Designing a minibinder against a BadM/Rrf2 family transcriptional regulator

A protein surface that mixes nonpolar side chains with arginine, lysine, histidine and serine poses a chemical problem: a partner has to cover the greasy parts while making up for any water it strips from the polar ones. Here that surface belongs to a BadM/Rrf2 family transcriptional regulator from Pseudomonadota, and the partner is a helical minibinder of 72 residues.

Target sequence: MRLTKHTDYAFRVLIYLASMPEDRISTVQEIAEKFDVSRSHIMKIVHKLAGAGLIHASRGQHGGIRLGQPKESIDLRSVIELMEATLAPVNCDDPVCIIKKNCALKNILFEGQRQFLEHVERYTLADLAEPTVSIVRLLNKSRRG

Starting binder sequence: GFREEAIEILKKYLGIKNEDLLEFFADYMEEEFIGPDAEFTYDEAVDFLREFFEDDEEGYERILEVFEKYYQ

Predicted structure:
Amino acid sequence: MRLTKHTDYAFRVLIYLASMPEDRISTVQEIAEKFDVSRSHIMKIVHKLAGAGLIHASRGQHGGIRLGQPKESIDLRSVIELMEATLAPVNCDDPVCIIKKNCALKNILFEGQRQFLEHVERYTLADLAEPTVSIVRLLNKSRRG
Amino acid sequence: GFREEAIEILKKYLGIKNEDLLEFFADYMEEEFIGPDAEFTYDEAVDFLREFFEDDEEGYERILEVFEKYYQ
């Protein structure tokens, strides 16, 4: 299973914000430069995350952004479901599967997806933002070269 | 002005309902594309709007019309 680039960058933005002091407001430019992505892409991420209340975007400092909820309350499943258009592992409707209702393959793959979502639901953004998380270390290391 | 017209387009074509978010986006575009301290060139602003509106071709055309109306 591979998550989309939108989900990947949504996690990167959230982890970055969670690693900041609580009173620090990040800018669109700052985030776009950190991850080497367009400001427009960051703004689309902001649209999704702020619409769901995961971040807060405020005026006055060229797109000031901070977490909208405590990092301990943002579970990974919620982020994945927000950012992914569909989580279905197969599409038996295109082409149409003659035995669709009883397809053992479909059932096995959907059970795997359910188990994946139940697993990631046990973790929060706080688990990813701790100093021992390799993703946070890698992001900080790339800033220095 | 630009800000008010951009808000209407964001509501209509991108379905944004959060007033703080609407103001955030419209103020960002006005300040960065049109304002006295604008950091985007004309071409950069057009590229931003194309990418931001992505698959909403009509929304893109409408926001581009508003941008060009107030550019300079």

All structures and outcomes here are computed predictions rather than measurements, so real binding may differ. Each trial edits the reference, meaning the best binder so far, and is compared with it. Edits carry forward only when the variant becomes the new reference.

Trial 1. Binder Phe52, in helix 3, rests against target Met43 and Lys44. What follows from changing Phe52 to Leu? Result: Computed binding holds about level, and the reference stays. Leucine only grazes target Lys44 and no longer packs against Met43, which suggests that the ring's contacts add little in the starting design.

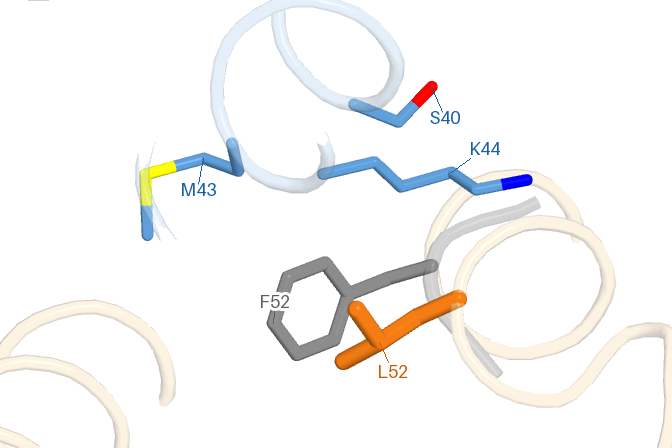
Phe52 to Leu, with the old side chain in gray, the new one in orange, and target Ser40, Met43 and Lys44 in blue. These views use one predicted model apiece and draw its polar contacts as dashes; a bond that most other predictions lack is treated as absent in the text.

Trial 2. At the same position, beside target Met43 and Lys44, what does Phe52 to Tyr do? Result: There is no clear change in computed binding, so phenylalanine remains. Tyrosine keeps both contacts and adds a backbone hydrogen bond with target Ser40. The site seems to accept a hydroxyl without rewarding it.

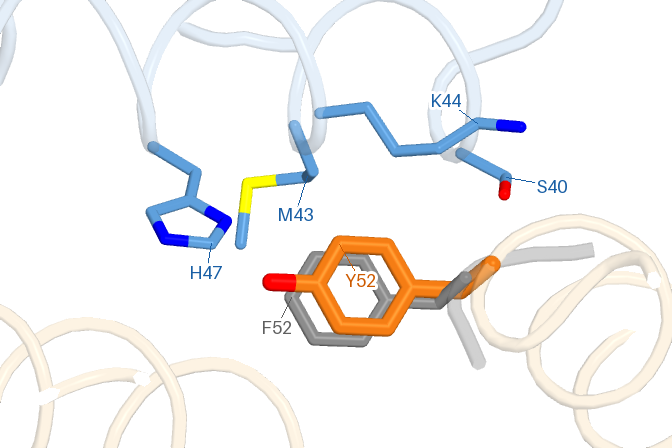
Phe52 to Tyr beside target Ser40, Met43, Lys44 and His47.

Trial 3. Binder Glu39 lies in a loop and just brushes target Arg39. How does Glu39 to Asp fare? Result: Computed binding goes up, and this variant becomes the reference. Aspartate forms a salt bridge with target Arg39. Both acids carry the same charge, so the gain probably comes from geometry, with the shorter side chain holding its carboxylate where the arginine can meet it.

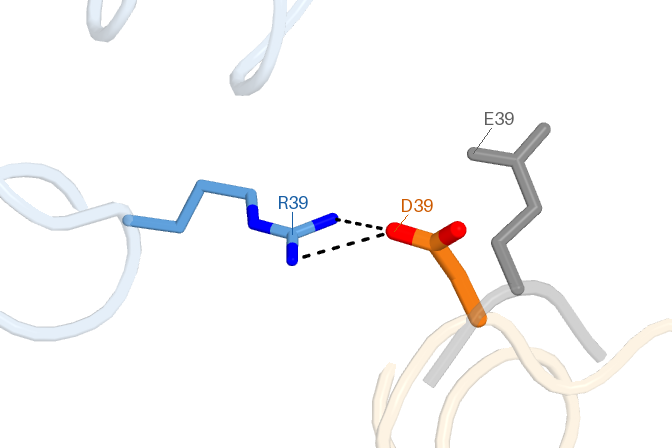
Binder Glu39 to Asp next to target Arg39.

Trial 4. Binder Ile16, in a loop, leans on target His47, while binder Asp20, in helix 2, touches target His56. What happens with Ile16 to Val and Asp20 to Glu together? Result: The pair sends computed binding up, and both edits are kept. Valine makes only light contact with target His47, while glutamate hydrogen-bonds to target His56 and lies against Ser58. Binder Leu14 gains a backbone hydrogen bond with target His47, and binder Glu51 loses one with target Lys44. The longer acid's reach may help, but neither edit is tested alone.

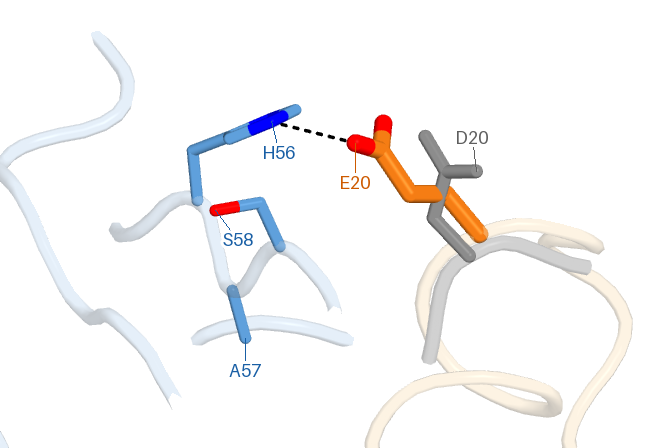
Asp20 to Glu with target His56, Ala57 and Ser58.

Trial 5. In the present reference, binder Phe52 contacts target Met43, Lys44 and His47. What is the effect of Phe52 to Leu here? Result: Computed binding goes down sharply, and the edit is dropped. Leucine merely skims target Ser40 and Lys44. The same edit is neutral in trial 1, but the ring now also reaches target His47 and probably supports more of the interface. Tolerance of an edit can depend on the rest of the design.

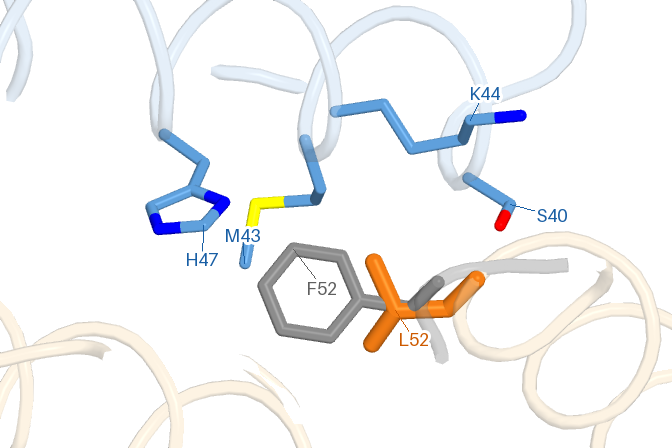
Phe52 to Leu among target Ser40, Met43, Lys44 and His47.

Trial 6. In binder helix 2, Glu23 forms a salt bridge with target Arg59, Phe25 covers target Met43, Val46 and His47, and Tyr28 meets target Val28 and Met43. What comes of Glu23 to Asp, Phe25 to Tyr and Tyr28 to Asp? Result: Computed binding goes far down, leaving the reference in place. The variant cannot be placed reliably on the target, so its contacts are unknown. Putting a charge against nonpolar valine and methionine is a plausible cost, though any of the edits could contribute.

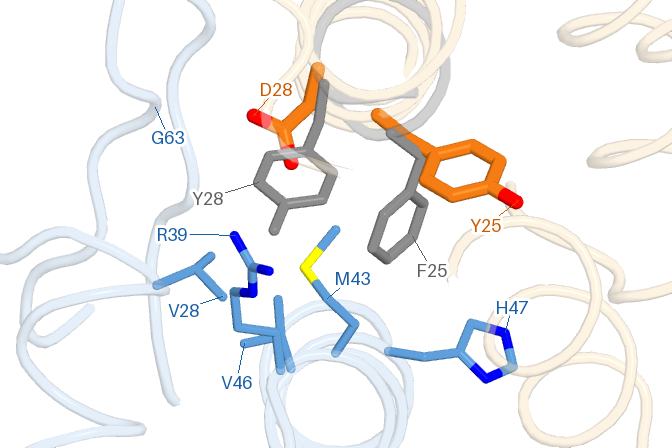
Phe25 to Tyr and Tyr28 to Asp, overlaid on the reference's pose, near target Val28, Met43, Val46 and His47.

Trial 7. Binder Phe25 sits against target Met43, Val46 and His47; binder Glu51, in helix 3, touches and hydrogen-bonds to target Ser40; binder Tyr60, in helix 4, has no lasting target contact. How do Phe25 to Met, Glu51 to Asp and Tyr60 to Phe perform together? Result: They take computed binding up, and all three carry forward. Aspartate keeps the contacts with target Ser40 and adds a salt bridge and a backbone hydrogen bond with target Lys44. Methionine lightly touches target Met43 and His47, and binder Phe60 stays out of the interface. Binder Val16 and Leu21 settle against target His47 as binder Leu14 loses its hydrogen bond there. The new charge pair is a reasonable explanation, but its share cannot be separated.

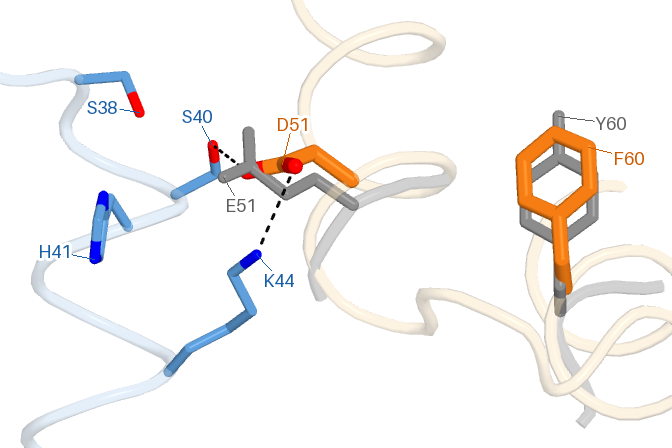
Glu51 to Asp and Tyr60 to Phe, with target Ser38, Ser40, His41 and Lys44.

Trial 8. Binder Tyr28 contacts target Val28 and Met43, the binder's loop residue Phe40 lies on target Arg39, and Phe48 in binder helix 3 spans target Arg39, Ser40 and Met43. What do Tyr28 to Phe, Phe40 to Tyr and Phe48 to Tyr bring? Result: Computed binding goes down steeply, and none is kept. No dependable arrangement of the complex emerges, so contacts cannot explain the loss. Each edit only adds or removes a hydroxyl, suggesting that at least one of these rings has exacting surroundings.

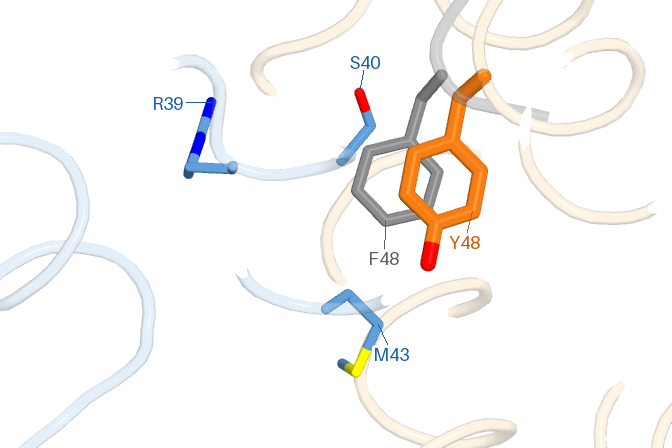
Phe48 to Tyr beside target Arg39, Ser40 and Met43.

Trial 9. Binder Val46, in helix 3, makes no consistent contact with the target. What does Val46 to Ile do? Result: Computed binding is essentially unchanged, and valine stays. Isoleucine does not engage the target either, so its extra carbon presumably has nothing to add to the interface.

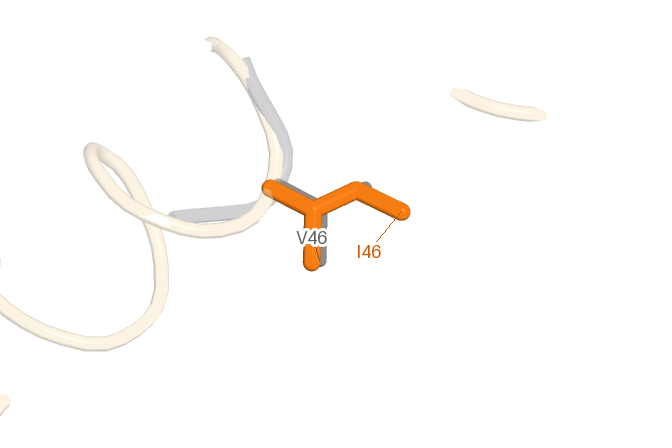
Val46 to Ile in the binder.

Trial 10. The ring of binder Phe40 rests on target Arg39. What is the outcome of Phe40 to Gln? Result: With glutamine, computed binding goes down, so the reference stands. The new side chain scarcely reaches target Arg39, although binder Glu32 gains a salt bridge to it. An aromatic face offers arginine a broad surface, which a flexible amide probably cannot replace.

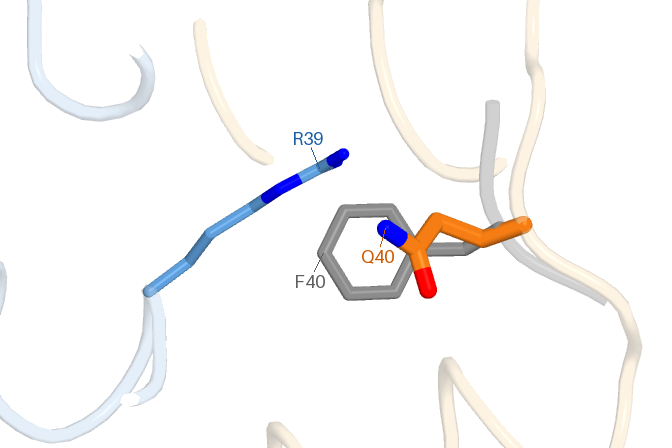
Phe40 to Gln next to target Arg39.

Trial 11. Binder Leu14, in helix 1, grazes target His47, while binder Phe24, in helix 2, nestles among target Val28, Met43, Ala57, Ser58, Arg59 and Ile65. How does the design respond to Leu14 to Gly and Phe24 to Leu? Result: Computed binding goes down heavily, and both edits are discarded. The binder's position on the target becomes uncertain. Leucine may underfill the space the ring occupies, and glycine may loosen helix 1; this trial cannot tell those possibilities apart.

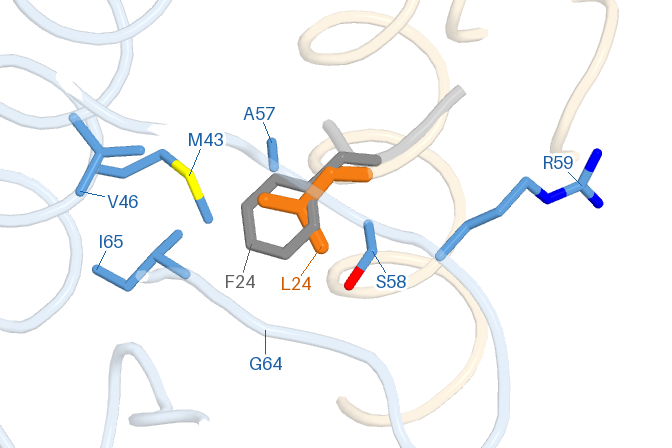
Phe24 to Leu among target Met43, Val46, Ala57, Ser58, Arg59, Gly64 and Ile65.

Trial 12. Binder Asp27, in helix 2, touches target Arg59, binder Phe40 lies on target Arg39, and binder Asp51 links target Ser40 and Lys44. What follows from Asp27 to Gln, Phe40 to Tyr and Asp51 to Glu? Result: The combination drives computed binding far down and is set aside. Glutamine still touches target Arg59, and tyrosine keeps its packing on target Arg39 while adding a hydrogen bond. Glutamate hydrogen-bonds to target Ser38 instead of Ser40 and loses the salt bridge with target Lys44. Binder Phe48 and Phe52 gain backbone hydrogen bonds with target Ser40. The lost bridge and reduced negative charge may outweigh these additions, though no edit is isolated.

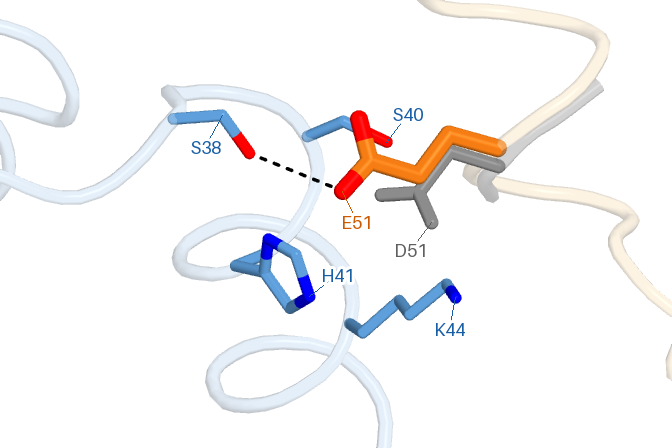
Asp51 to Glu with target Ser38, Ser40, His41 and Lys44.

Trial 13. Binder Glu23 has only a glancing contact with target Arg59 in this reference. What happens with Glu23 to Ala? Result: Computed binding stays about where it is, and glutamate is retained. Alanine also brushes target Arg59. Binder Tyr28 picks up a contact with that arginine, while binder Val16 loses its packing on target His47. The acid appears dispensable in this setting.

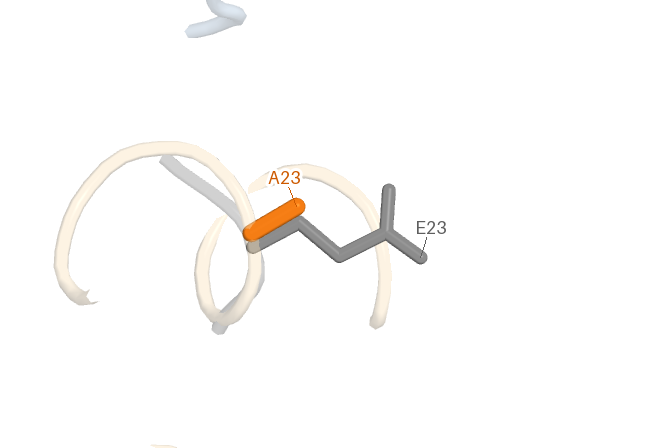
Glu23 to Ala in the binder.

Trial 14. Binder Glu31, in helix 2, forms a salt bridge with target Arg59. What does the charge reversal Glu31 to Arg do? Result: Computed binding goes up, making this variant the reference. The new arginine has no stable target contact, and binder Phe24 gains packing against target Gly64. The contacts do not readily explain the gain, although releasing the bridge might let helix 2 seat a little differently.

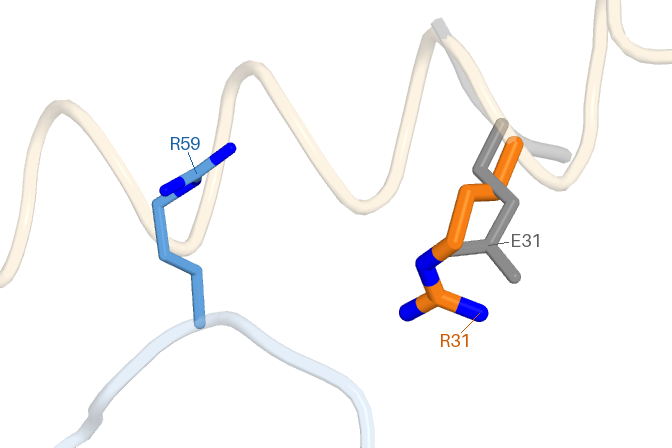
Glu31 to Arg with target Arg59.

Trial 15. Binder Tyr28 presses on target Val28 and Met43, and binder Phe40 on target Arg39. How do Tyr28 to Gln and Phe40 to Tyr fare? Result: Computed binding goes down by a wide margin, and neither edit is adopted. Glutamine keeps the same neighbors, but the new tyrosine only skims target Arg39 and Ser40. Binder Leu21, Phe24 and Asp51 lose packing on target His47, Met43 and Ser40 respectively, while binder Met25 and Glu32 gain contacts. The pair seems to disturb the fit across the interface.

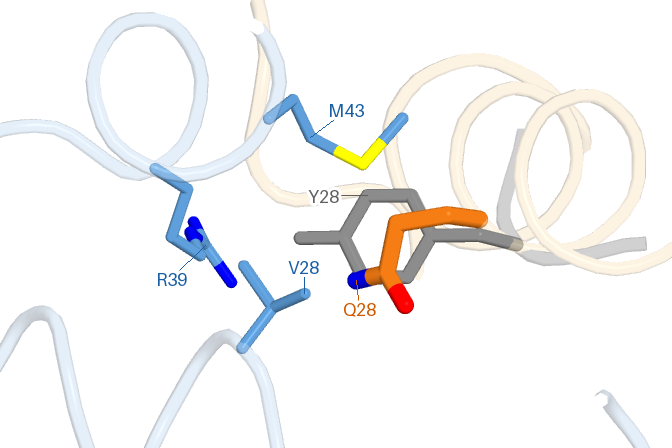
Tyr28 to Gln near target Val28, Arg39 and Met43.

Trial 16. With Arg31 now in the binder, its Phe40 still lies against target Arg39. What does Phe40 to Gln do in this background? Result: Once more computed binding goes down, and phenylalanine stays. Glutamine hardly touches target Arg39. Binder Glu32 gains a salt bridge with that arginine, and binder Asp27 a hydrogen bond to the backbone of target Gly60, but these apparently do not make up for the ring.

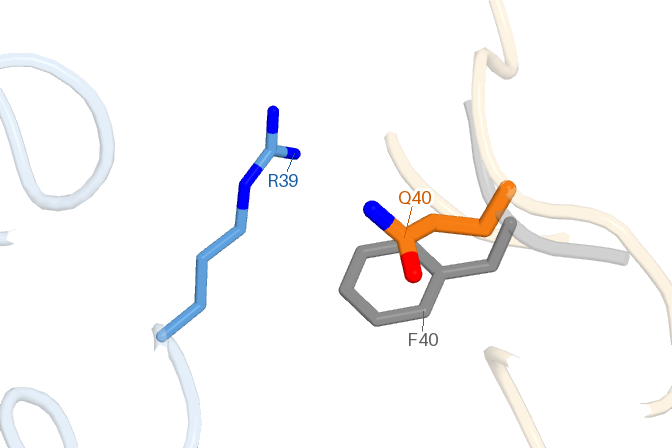
Phe40 to Gln alongside target Arg39.

The best design overall comes from trial 14. It carries Ile16 to Val, Asp20 to Glu, Phe25 to Met, Glu31 to Arg, Glu39 to Asp, Glu51 to Asp and Tyr60 to Phe. Its computed binding is far above that of the start, and its interface is predicted with confidence.

Final binder sequence: GFREEAIEILKKYLGVKNEELLEFMADYMEREFIGPDADFTYDEAVDFLRDFFEDDEEGFERILEVFEKYYQ

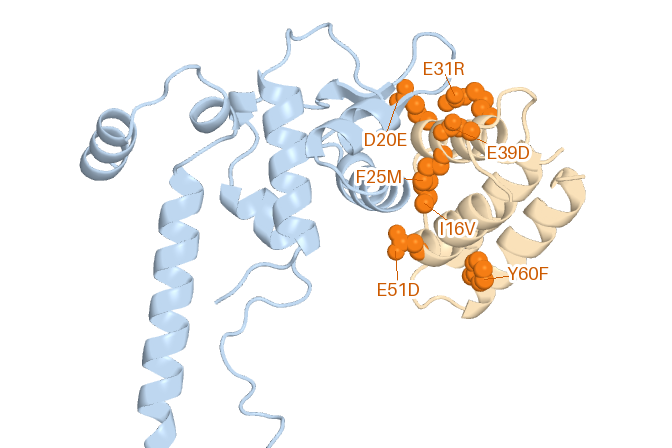
The final complex, with the target in pale blue, the binder in pale orange, and side chains that differ from the start as orange spheres.

The predictions favor a binder that surrounds target Met43 with aromatic rings, here Phe24, Tyr28, Phe48 and Phe52, and lays another, Phe40, on target Arg39. Single edits support the rings at binder positions 40 and 52, while evidence for the others comes from combined edits. Nonpolar binder Val16 and Leu21 cover target His47.

Around this core, the predictions favor well-placed acids: binder Asp39 for target Arg39, Asp51 and Glu54 for target Lys44, and Glu20 beside target Ser58. Binder Glu23 and Asp27 pair with target Arg59, although alanine is tolerated at position 23 and arginine does better than glutamate at 31. The predictions argue against trading the interface rings at 24, 28, 40 and 52 for smaller or polar side chains. Tyrosine at binder position 40 also deserves caution, since every variant containing it loses much computed binding, though it is never tested alone.